# Nanobody mutants against a TfoX N-terminal domain-containing protein

The target was a TfoX N-terminal domain-containing protein from Comamonadaceae.

Target sequence: MSEASSQFVDFIVDRLSAIPRIARTRFFGGTGLSADATQFAMIMGSTVYFVVDKDTRPKYEELGSKCFAYDTKARRVQVRKYFEVPIEIIEDHEALAALARESVLVAQSLKKKPAGKRA

Starting nanobody, numbered sequentially along the chain: EVQLVESGGGLVQPGGSLTLSCAASGFTVDDHPMAWYRQAPGKKRELVAGVMGKRNISYMDSVKGRFTISRDNAKNSVYLQMNSLRAEDTAVYYCAALFFDPDDGDLEYWGQGTLVTVSS

The predicted pose of the binder on its target:
């Protein structure tokens, strides 16, 4: 990723003030954002992605957001748990905060599913 | 079975070159994010180079222009070409793969590592 991506990451983290103590990690060609050791967002280039599940994905789809995807030699891989946050939301402080908090909760929920089977 | 096996490490003089190889089995390297990490004694493991799909390639600043990550789908392998090596490049180098899991946290698979020593 380029230097422009670094400045964009700073901008996005500043706008996510509703989420305390965001940790940043380099993430296979991009940047992951974590709260309480759980990644709730990733940034690829100039696009921000939040974590969704079956219940939250439809609202992103209604906004026209697409899931993160990348091309391989054989096919396009779709990563359906990460959906774009539209620029309109990024520019709307209240809407961004609401989606960010939801993303944290969804990410935490997905992380815990296999742990519930350890009995 | 997902396995990653690194090779190509060794002792090299400053300014020298090495090619690290990562042979993958149990999955196709083109389908998943792949990366090289390194860990020097007393330091945290750090991302050296990563690739996701055709277009998302990243390098740490100190290796840009000297190191190149690449994939060979026919050999199902990932490479790190290291040129103009410096003493600070001394570390154990690890190949890693990321599997996005829709129902669980993402899974990271790691190789055993290969030691690169840059010393005169």
């Amino acid at each position: 990723m380029s230097e422009a991506s670094s400045q964009f990451v700073d901008f996005i983290v500043d706008r996510l003030s509703a989420i305390p103590r965001i940790a940043r990690t380099r993430f296979f060609g991009g940047t992951g954002l974590s709260a309480d050791a759980t990644q709730f967002a990733m940034i690829m280039g100039s696009t921000v992605y939040f974590v969704v599940d079956k219940d939250t994905r439809p609202k992103y789809e209604e906004l026209g957001s697409k899931c993160f995807a990348y091309d391989t030699k054989a096919r396009r891989v779709q990563v359906r748990k990460y959906f774009e946050v539209p620029i309109e939301i990024i520019e709307d402080h209240e809407a961004l905060a609401a989606l960010a908090r939801e993303s944290v909760l969804v990410a935490q929920s997905l992380k815990k599913k296999p742990a519930g089977k350890r009995a | 079975e997902v396995q990653l096996v690194e090779s190509g490490g060794g002792l090299v003089q400053p300014g020298g070159s090495l090619t690290l190889s990562c042979a993958a089995s149990g999955f196709t390297v083109d389908d998943h994010p792949m990366a090289w990490y390194r860990q020097a004694p007393g330091k945290k493991r750090e991302l050296v180079a990563g690739v996701m799909g055709k277009r998302n390639i990243s390098y740490m600043d100190s290796v840009k222009g000297r190191f190149t990550i690449s994939r060979d789908n026919a050999k199902n392998s990932v490479y790190l070409q290291m040129n103009s090596l410096r003493a600070e490049d001394t570390a154990v180098y690890y190949c890693a793969a990321l599997f996005f899991d829709p129902d669980d946290g993402d899974l990271e698979y790691w190789g055993q590592g290969t030691l690169v020593t840059v010393s005169s």

The structures were computed rather than measured, so every effect on binding drawn from them is a prediction.

## CDR1 and the nonpolar contacts

The first mutant changed the binder's aspartate 30 to serine and histidine 32 to asparagine, and the modelled interaction got weaker. In CDR1, Asp30 had rested against target Thr72 and hydrogen-bonded to the backbone of target Lys73, while His32 only grazed target Tyr70. A shorter serine might not reach that backbone, but the mutant could not be placed reliably, and neither mutation was tested alone.

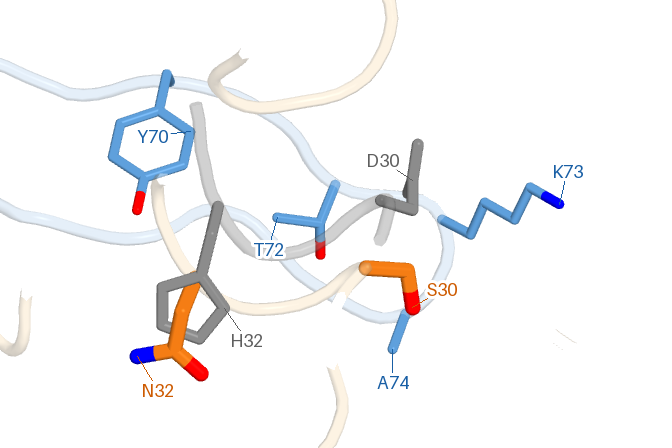
Aspartate 30 to serine and histidine 32 to asparagine, with old side chains gray, new ones orange, and target Tyr70, Thr72, Lys73 and Ala74 blue. These views use one predicted model apiece and draw its polar contacts as dashes; some don't hold up in repeat predictions, and the text doesn't count them.

Proline 33 to asparagine, together with asparagine 56 to arginine, made the modelled interaction much weaker. Binder Pro33 had lain against target Phe28 and Tyr70, and Asn56 in CDR2 against target Met1. No dependable pose emerged. Swapping a rigid, nonpolar ring for an amide beside aromatic residues could be costly, though the bulky arginine may also have contributed.

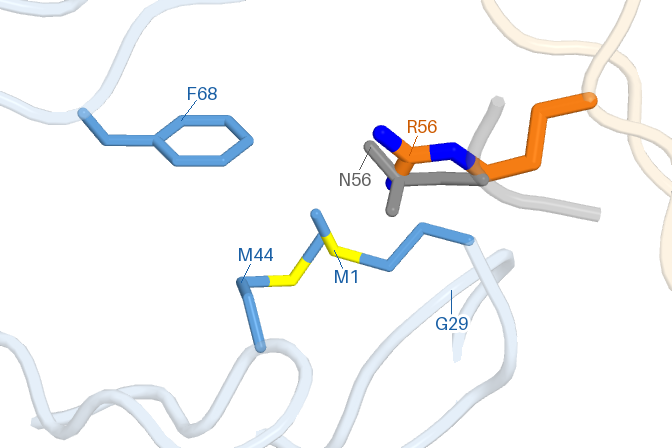
Asparagine 56 to arginine, with target Met1, Gly29, Met44 and Phe68.

In CDR3, leucine 98 to phenylalanine and phenylalanine 100 to methionine weakened the modelled interaction. Leu98 had sat against target Phe27 and Phe28, and Phe100 against target Phe27, Val79 and Tyr82. The mutant's placement was uncertain, but since both replacements were hydrophobic, this surface probably selects for shape as well as greasiness.

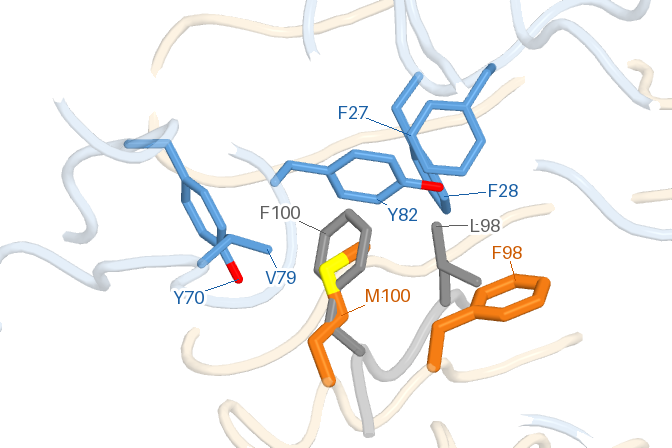
Leucine 98 to phenylalanine and phenylalanine 100 to methionine, with target Phe27, Phe28, Tyr70, Val79 and Tyr82.

With aspartate 31 to methionine and alanine 35 to tryptophan, both in CDR1, the modelled interaction became far weaker. Asp31 had hydrogen-bonded to target Tyr70 through its own backbone, which methionine could in principle also do. Little Ala35 already touched target Phe28, so tryptophan may not have fitted, although there was no trustworthy pose to check.

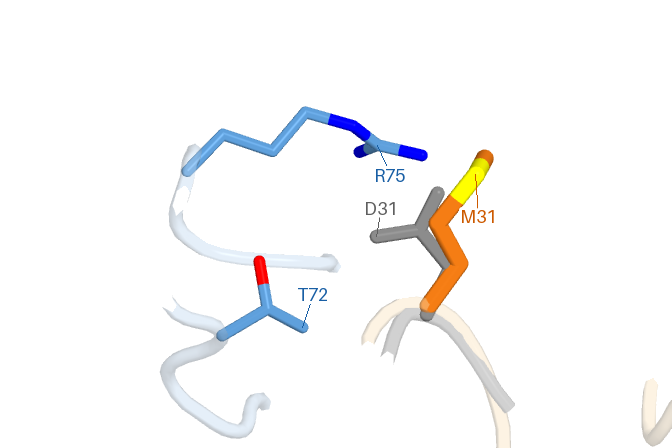
Aspartate 31 to methionine, with the mutant laid onto the earlier design's pose beside target Thr72 and Arg75.

## CDR2 and CDR3

Serine 58 to tyrosine left the modelled interaction about the same, and the starting design remained the incumbent. This CDR2 serine had hydrogen-bonded to target Arg26 and touched target Gly29, whereas the tyrosine lay against both without the bond. Binder Tyr109 and Trp110 also picked up target Lys117 and Arg118, respectively. The added packing may have offset the lost hydrogen bond.

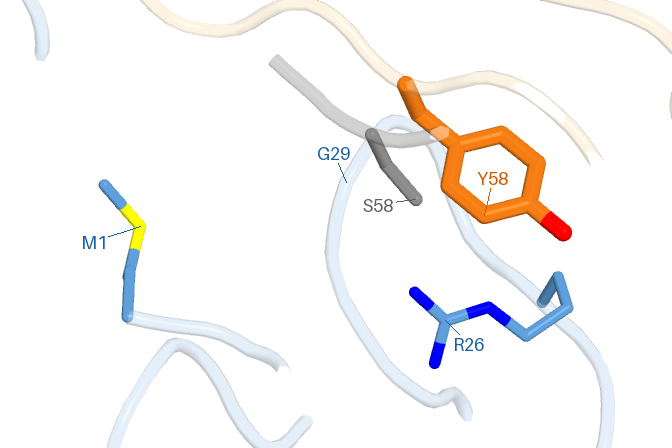
Serine 58 to tyrosine, with target Met1, Arg26 and Gly29.

Aspartate 104 to lysine and glutamate 108 to tyrosine strengthened the modelled interaction, and this CDR3 mutant became the incumbent. Asp104 had only skimmed target Lys81, Leu110 and Pro114, while Lys104 hydrogen-bonded through its backbone to Lys81 and leaned on Pro114. Tyr108 reached target Phe28, where the glutamate had had no steady partner, and binder Ser58 lost its packing against target Gly29. Either the new contacts or the loop's reduced negative charge could explain the gain.

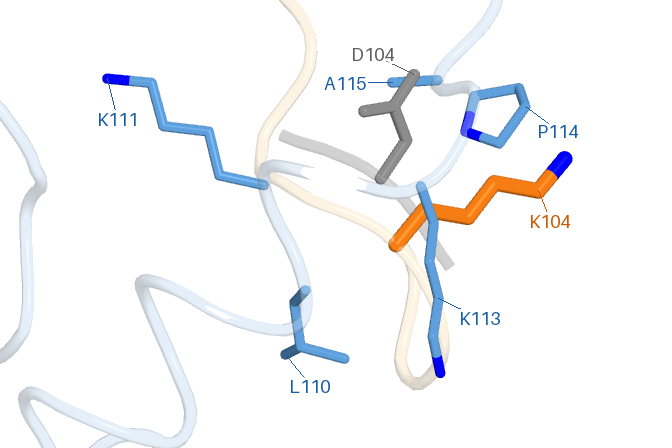
Aspartate 104 to lysine, with target Leu110, Lys111, Lys113 and Pro114.

The modelled interaction got weaker with glycine 53 to serine and phenylalanine 100 to valine. Ser53 hydrogen-bonded to the backbone of target Asp71 and met target Thr72, both of which the glycine had hardly touched. Val100, however, lost the ring's contacts with target Phe27, Val79 and Tyr82. The pose shifted, rearranging the CDR1 contacts and breaking the backbone bond between binder Lys54 and target Asp71. Valine was probably too short, but the serine may also have displaced its neighbour.

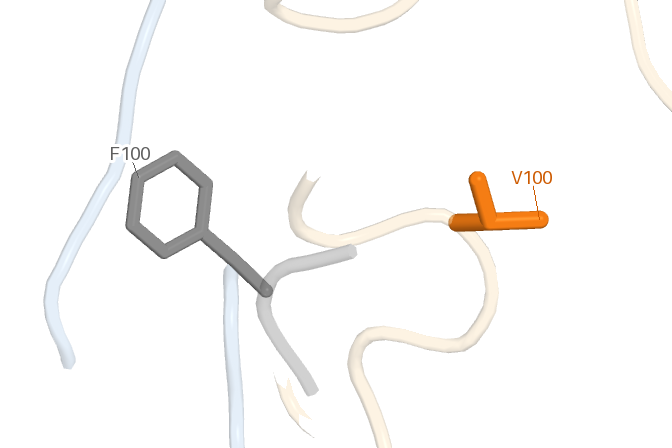
Phenylalanine 100 to valine, with the old binder laid onto the new pose and no target residue close enough to be drawn.

Glycine 50 to arginine, on its own, made the modelled interaction far weaker. This CDR2 glycine had just brushed target Phe28, and the mutant found no convincing pose. There was probably no room for a long, charged side chain beside that ring, so a position with little contact can still need to stay small.

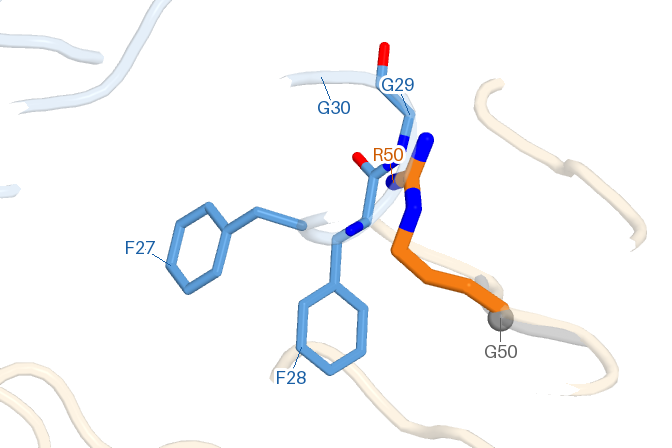
Glycine 50 to arginine, with the mutant laid onto the earlier design's pose beside target Phe27, Phe28, Gly29 and Gly30.

Aspartate 106 to glutamate with leucine 107 to phenylalanine gave a much weaker modelled interaction. Glu106 kept the aspartate's salt bridge to target Lys81 and hydrogen bond to target Tyr82, and neither residue at binder position 107 held a steady contact. Elsewhere, binder Pro33 gained packing against target Tyr70, and binder Lys54 lost it against target Thr72. These small changes did not explain so large a loss.

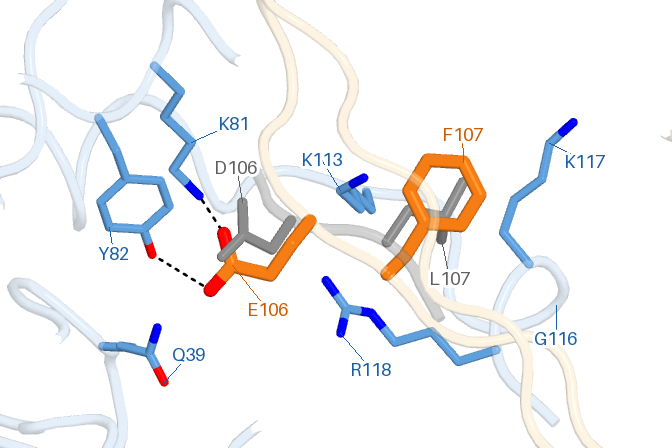
Aspartate 106 to glutamate and leucine 107 to phenylalanine, with target residues including Gln39, Lys81, Tyr82 and Lys117.

When serine 58 to arginine was paired with aspartate 103 to glutamate, the modelled interaction weakened. Ser58 made only glancing contacts in the incumbent, whereas Arg58 lay against target Gly29 and brought its positive charge close to target Arg26. Binder residue 103 grazed target Leu110 both before and after. Repulsion between the arginines was the likelier cause, though it was not isolated.

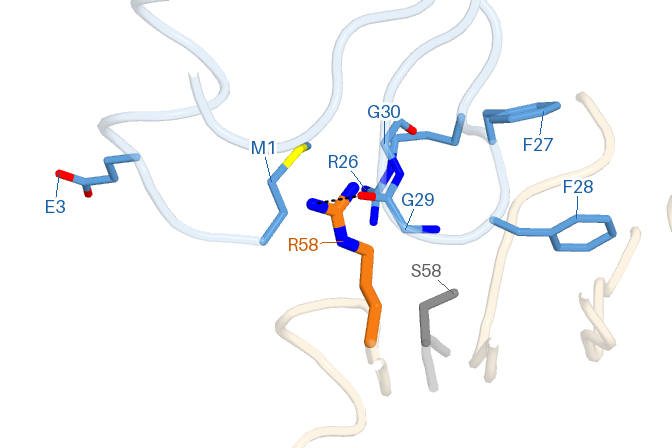
Serine 58 to arginine, with target residues including Glu3, Arg26, Phe28 and Gly29.

## The C-terminal side of CDR3 and the CDR2 backbone

Tyrosine 109 to methionine produced a weaker modelled interaction. Neither side chain engaged the target steadily, and binder Pro102 actually gained a contact with target Arg80, so the contacts gave no explanation. The tyrosine may have supported the base of CDR3.

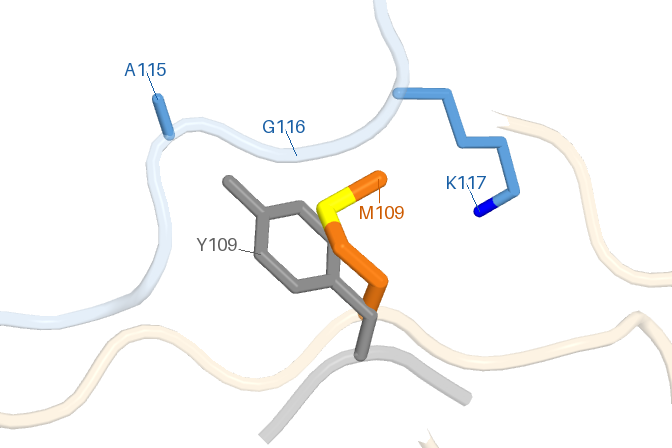
Tyrosine 109 to methionine, with target Ala115, Gly116 and Lys117.

After leucine 107 to tryptophan, the modelled interaction was weaker than the incumbent's. Neither residue had a lasting target contact to account for this. Together with the earlier mutant carrying phenylalanine here, it suggested that a large ring might disturb the loop itself.

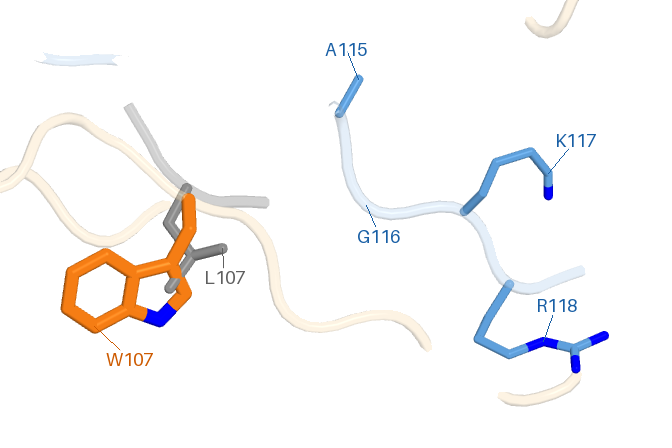
Leucine 107 to tryptophan, with target Ala115, Gly116, Lys117 and Arg118.

Lysine 54 to aspartate with leucine 107 to glutamate made no appreciable difference to the modelled interaction, and the incumbent stayed. Asp54 kept the backbone-to-backbone hydrogen bond with target Asp71 and the contact with target Thr72, trading the lysine's other packing for a hydrogen bond to the backbone of target Lys73. Glu107, like the leucine, had no steady partner. The charge reversal at 54 was perhaps tolerated because the main chain does the pairing there.

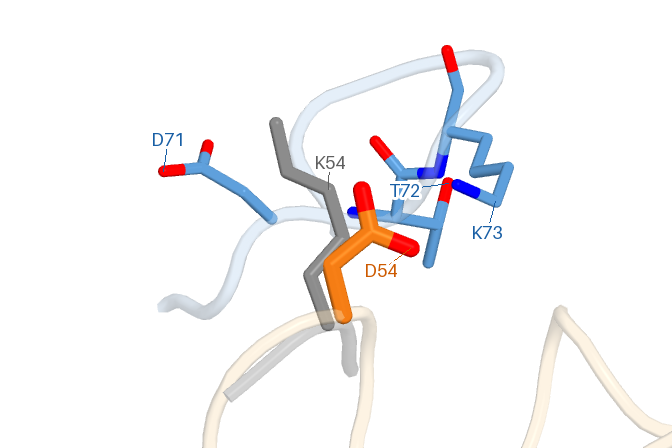
Lysine 54 to aspartate, with target Asp71, Thr72 and Lys73.

## Around target Lys81, Arg26 and Phe28

Aspartate 101 to proline made the modelled interaction stronger and was carried forward. The backbone hydrogen bond from this CDR3 position to target Lys81 persisted, and neighbouring binder Phe100 gained packing against the same lysine. Proline restricts the main chain, so it may have held the loop in a shape suited to the target.

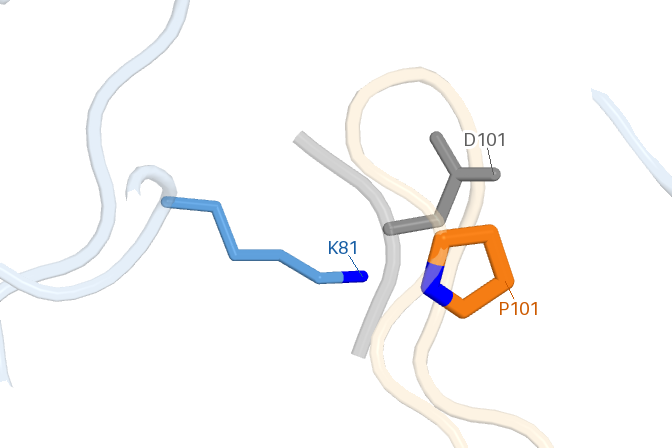
Aspartate 101 to proline, with target Lys81.

With serine 58 to aspartate and leucine 107 to glutamate, the modelled interaction grew stronger, and both mutations entered the incumbent. Ser58 had by then been hydrogen-bonding to the backbone of target Gly29. Asp58 kept that bond, settled against the glycine and added a salt bridge to target Arg26, while position 107 still had no steady contact. Charge pairing would fit the whole series at 58, with tyrosine neutral and the arginine mutant weaker, but aspartate was never tested alone.

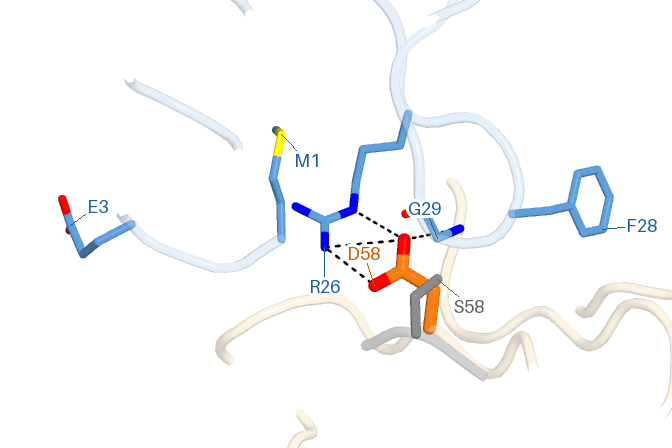
Serine 58 to aspartate, with target Met1, Glu3, Arg26, Phe28 and Gly29.

Asparagine 56 to arginine and phenylalanine 100 to aspartate greatly weakened the modelled interaction. Asn56 had only skirted target Phe28, Met44 and Tyr70, whereas Phe100 had covered target Phe27, Val79 and Tyr82. The mutant could not be positioned with confidence. A carboxylate would suit that nonpolar patch poorly, but both mutants carrying Arg56 fared very badly, so the arginine may have shared the blame.

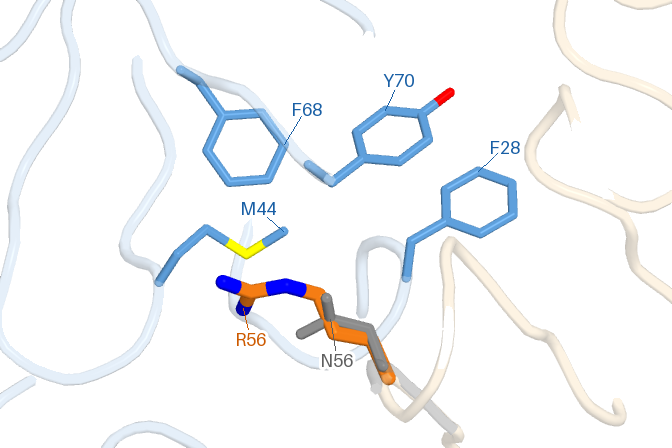
Asparagine 56 to arginine, with target Phe28, Met44, Phe68 and Tyr70.

Combining methionine 34 to phenylalanine with proline 101 to aspartate left the modelled interaction weaker. Residue 34 in CDR1 merely brushed target Phe28 in either form. Asp101 lost the backbone bond to target Lys81, and binder Asp106 let go of target Tyr82 while packing against Lys81. Binder Asn56 gained a hydrogen bond to the backbone of target Phe28. The result agreed with proline organising CDR3, although a cost from Phe34 could not be excluded.

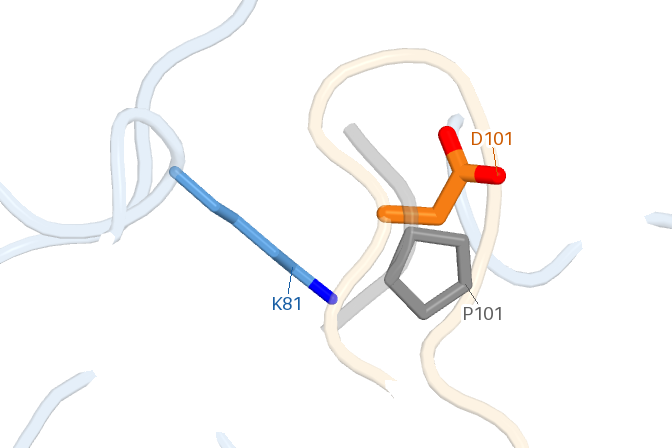
Proline 101 to aspartate, with target Lys81.

Asparagine 56 to serine and tyrosine 108 to alanine weakened the modelled interaction. Asn56 had lightly touched target Phe28, Met44 and Tyr70, and Tyr108 had grazed target Phe27 and Phe28. Neither smaller replacement kept a steady contact, so even loose cover around this aromatic patch may have been useful.

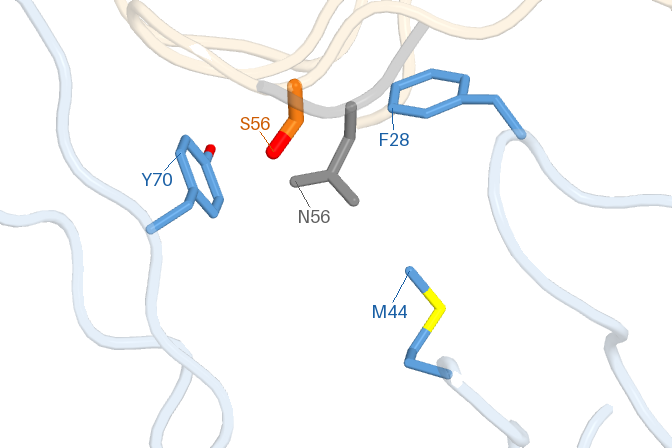
Asparagine 56 to serine, with target Phe28, Met44 and Tyr70.

## The whole interface

The best design carried serine 58 to aspartate, aspartate 101 to proline, aspartate 104 to lysine, leucine 107 to glutamate and glutamate 108 to tyrosine. Its modelled interaction was far stronger than the starting nanobody's, and its interface was predicted with confidence.

Final nanobody: EVQLVESGGGLVQPGGSLTLSCAASGFTVDDHPMAWYRQAPGKKRELVAGVMGKRNIDYMDSVKGRFTISRDNAKNSVYLQMNSLRAEDTAVYYCAALFFPPDKGDEYYWGQGTLVTVSS

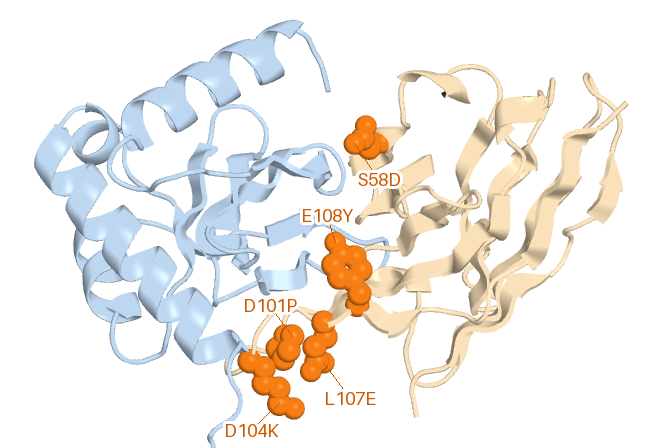
The final complex, with the target pale blue, the binder pale orange and the side chains that differ from the start as orange spheres.

The predictions favoured a closely fitted nonpolar core around target Phe27 and Phe28, built from binder Pro33, Ala35, Met52, Leu98 and Phe100, with the ring of Phe100 also reaching target Val79 and Tyr82. Around that core they favoured acids facing the target's basic residues: binder Asp58 with target Arg26, Asp106 with target Lys81, and Asp31 with target Arg75. Main-chain hydrogen bonds tied binder Lys54 to target Asp71 and CDR3 to target Lys81 and Leu110, with proline preferred over aspartate at binder position 101.

Single mutations in the binder argued against arginine at 50, tryptophan at 107 and methionine at 109. Less certainly, because the mutations came in pairs, the predictions also favoured keeping Pro33, Phe100 and Tyr108, leaving position 35 small, and avoiding arginine at 56 and 58.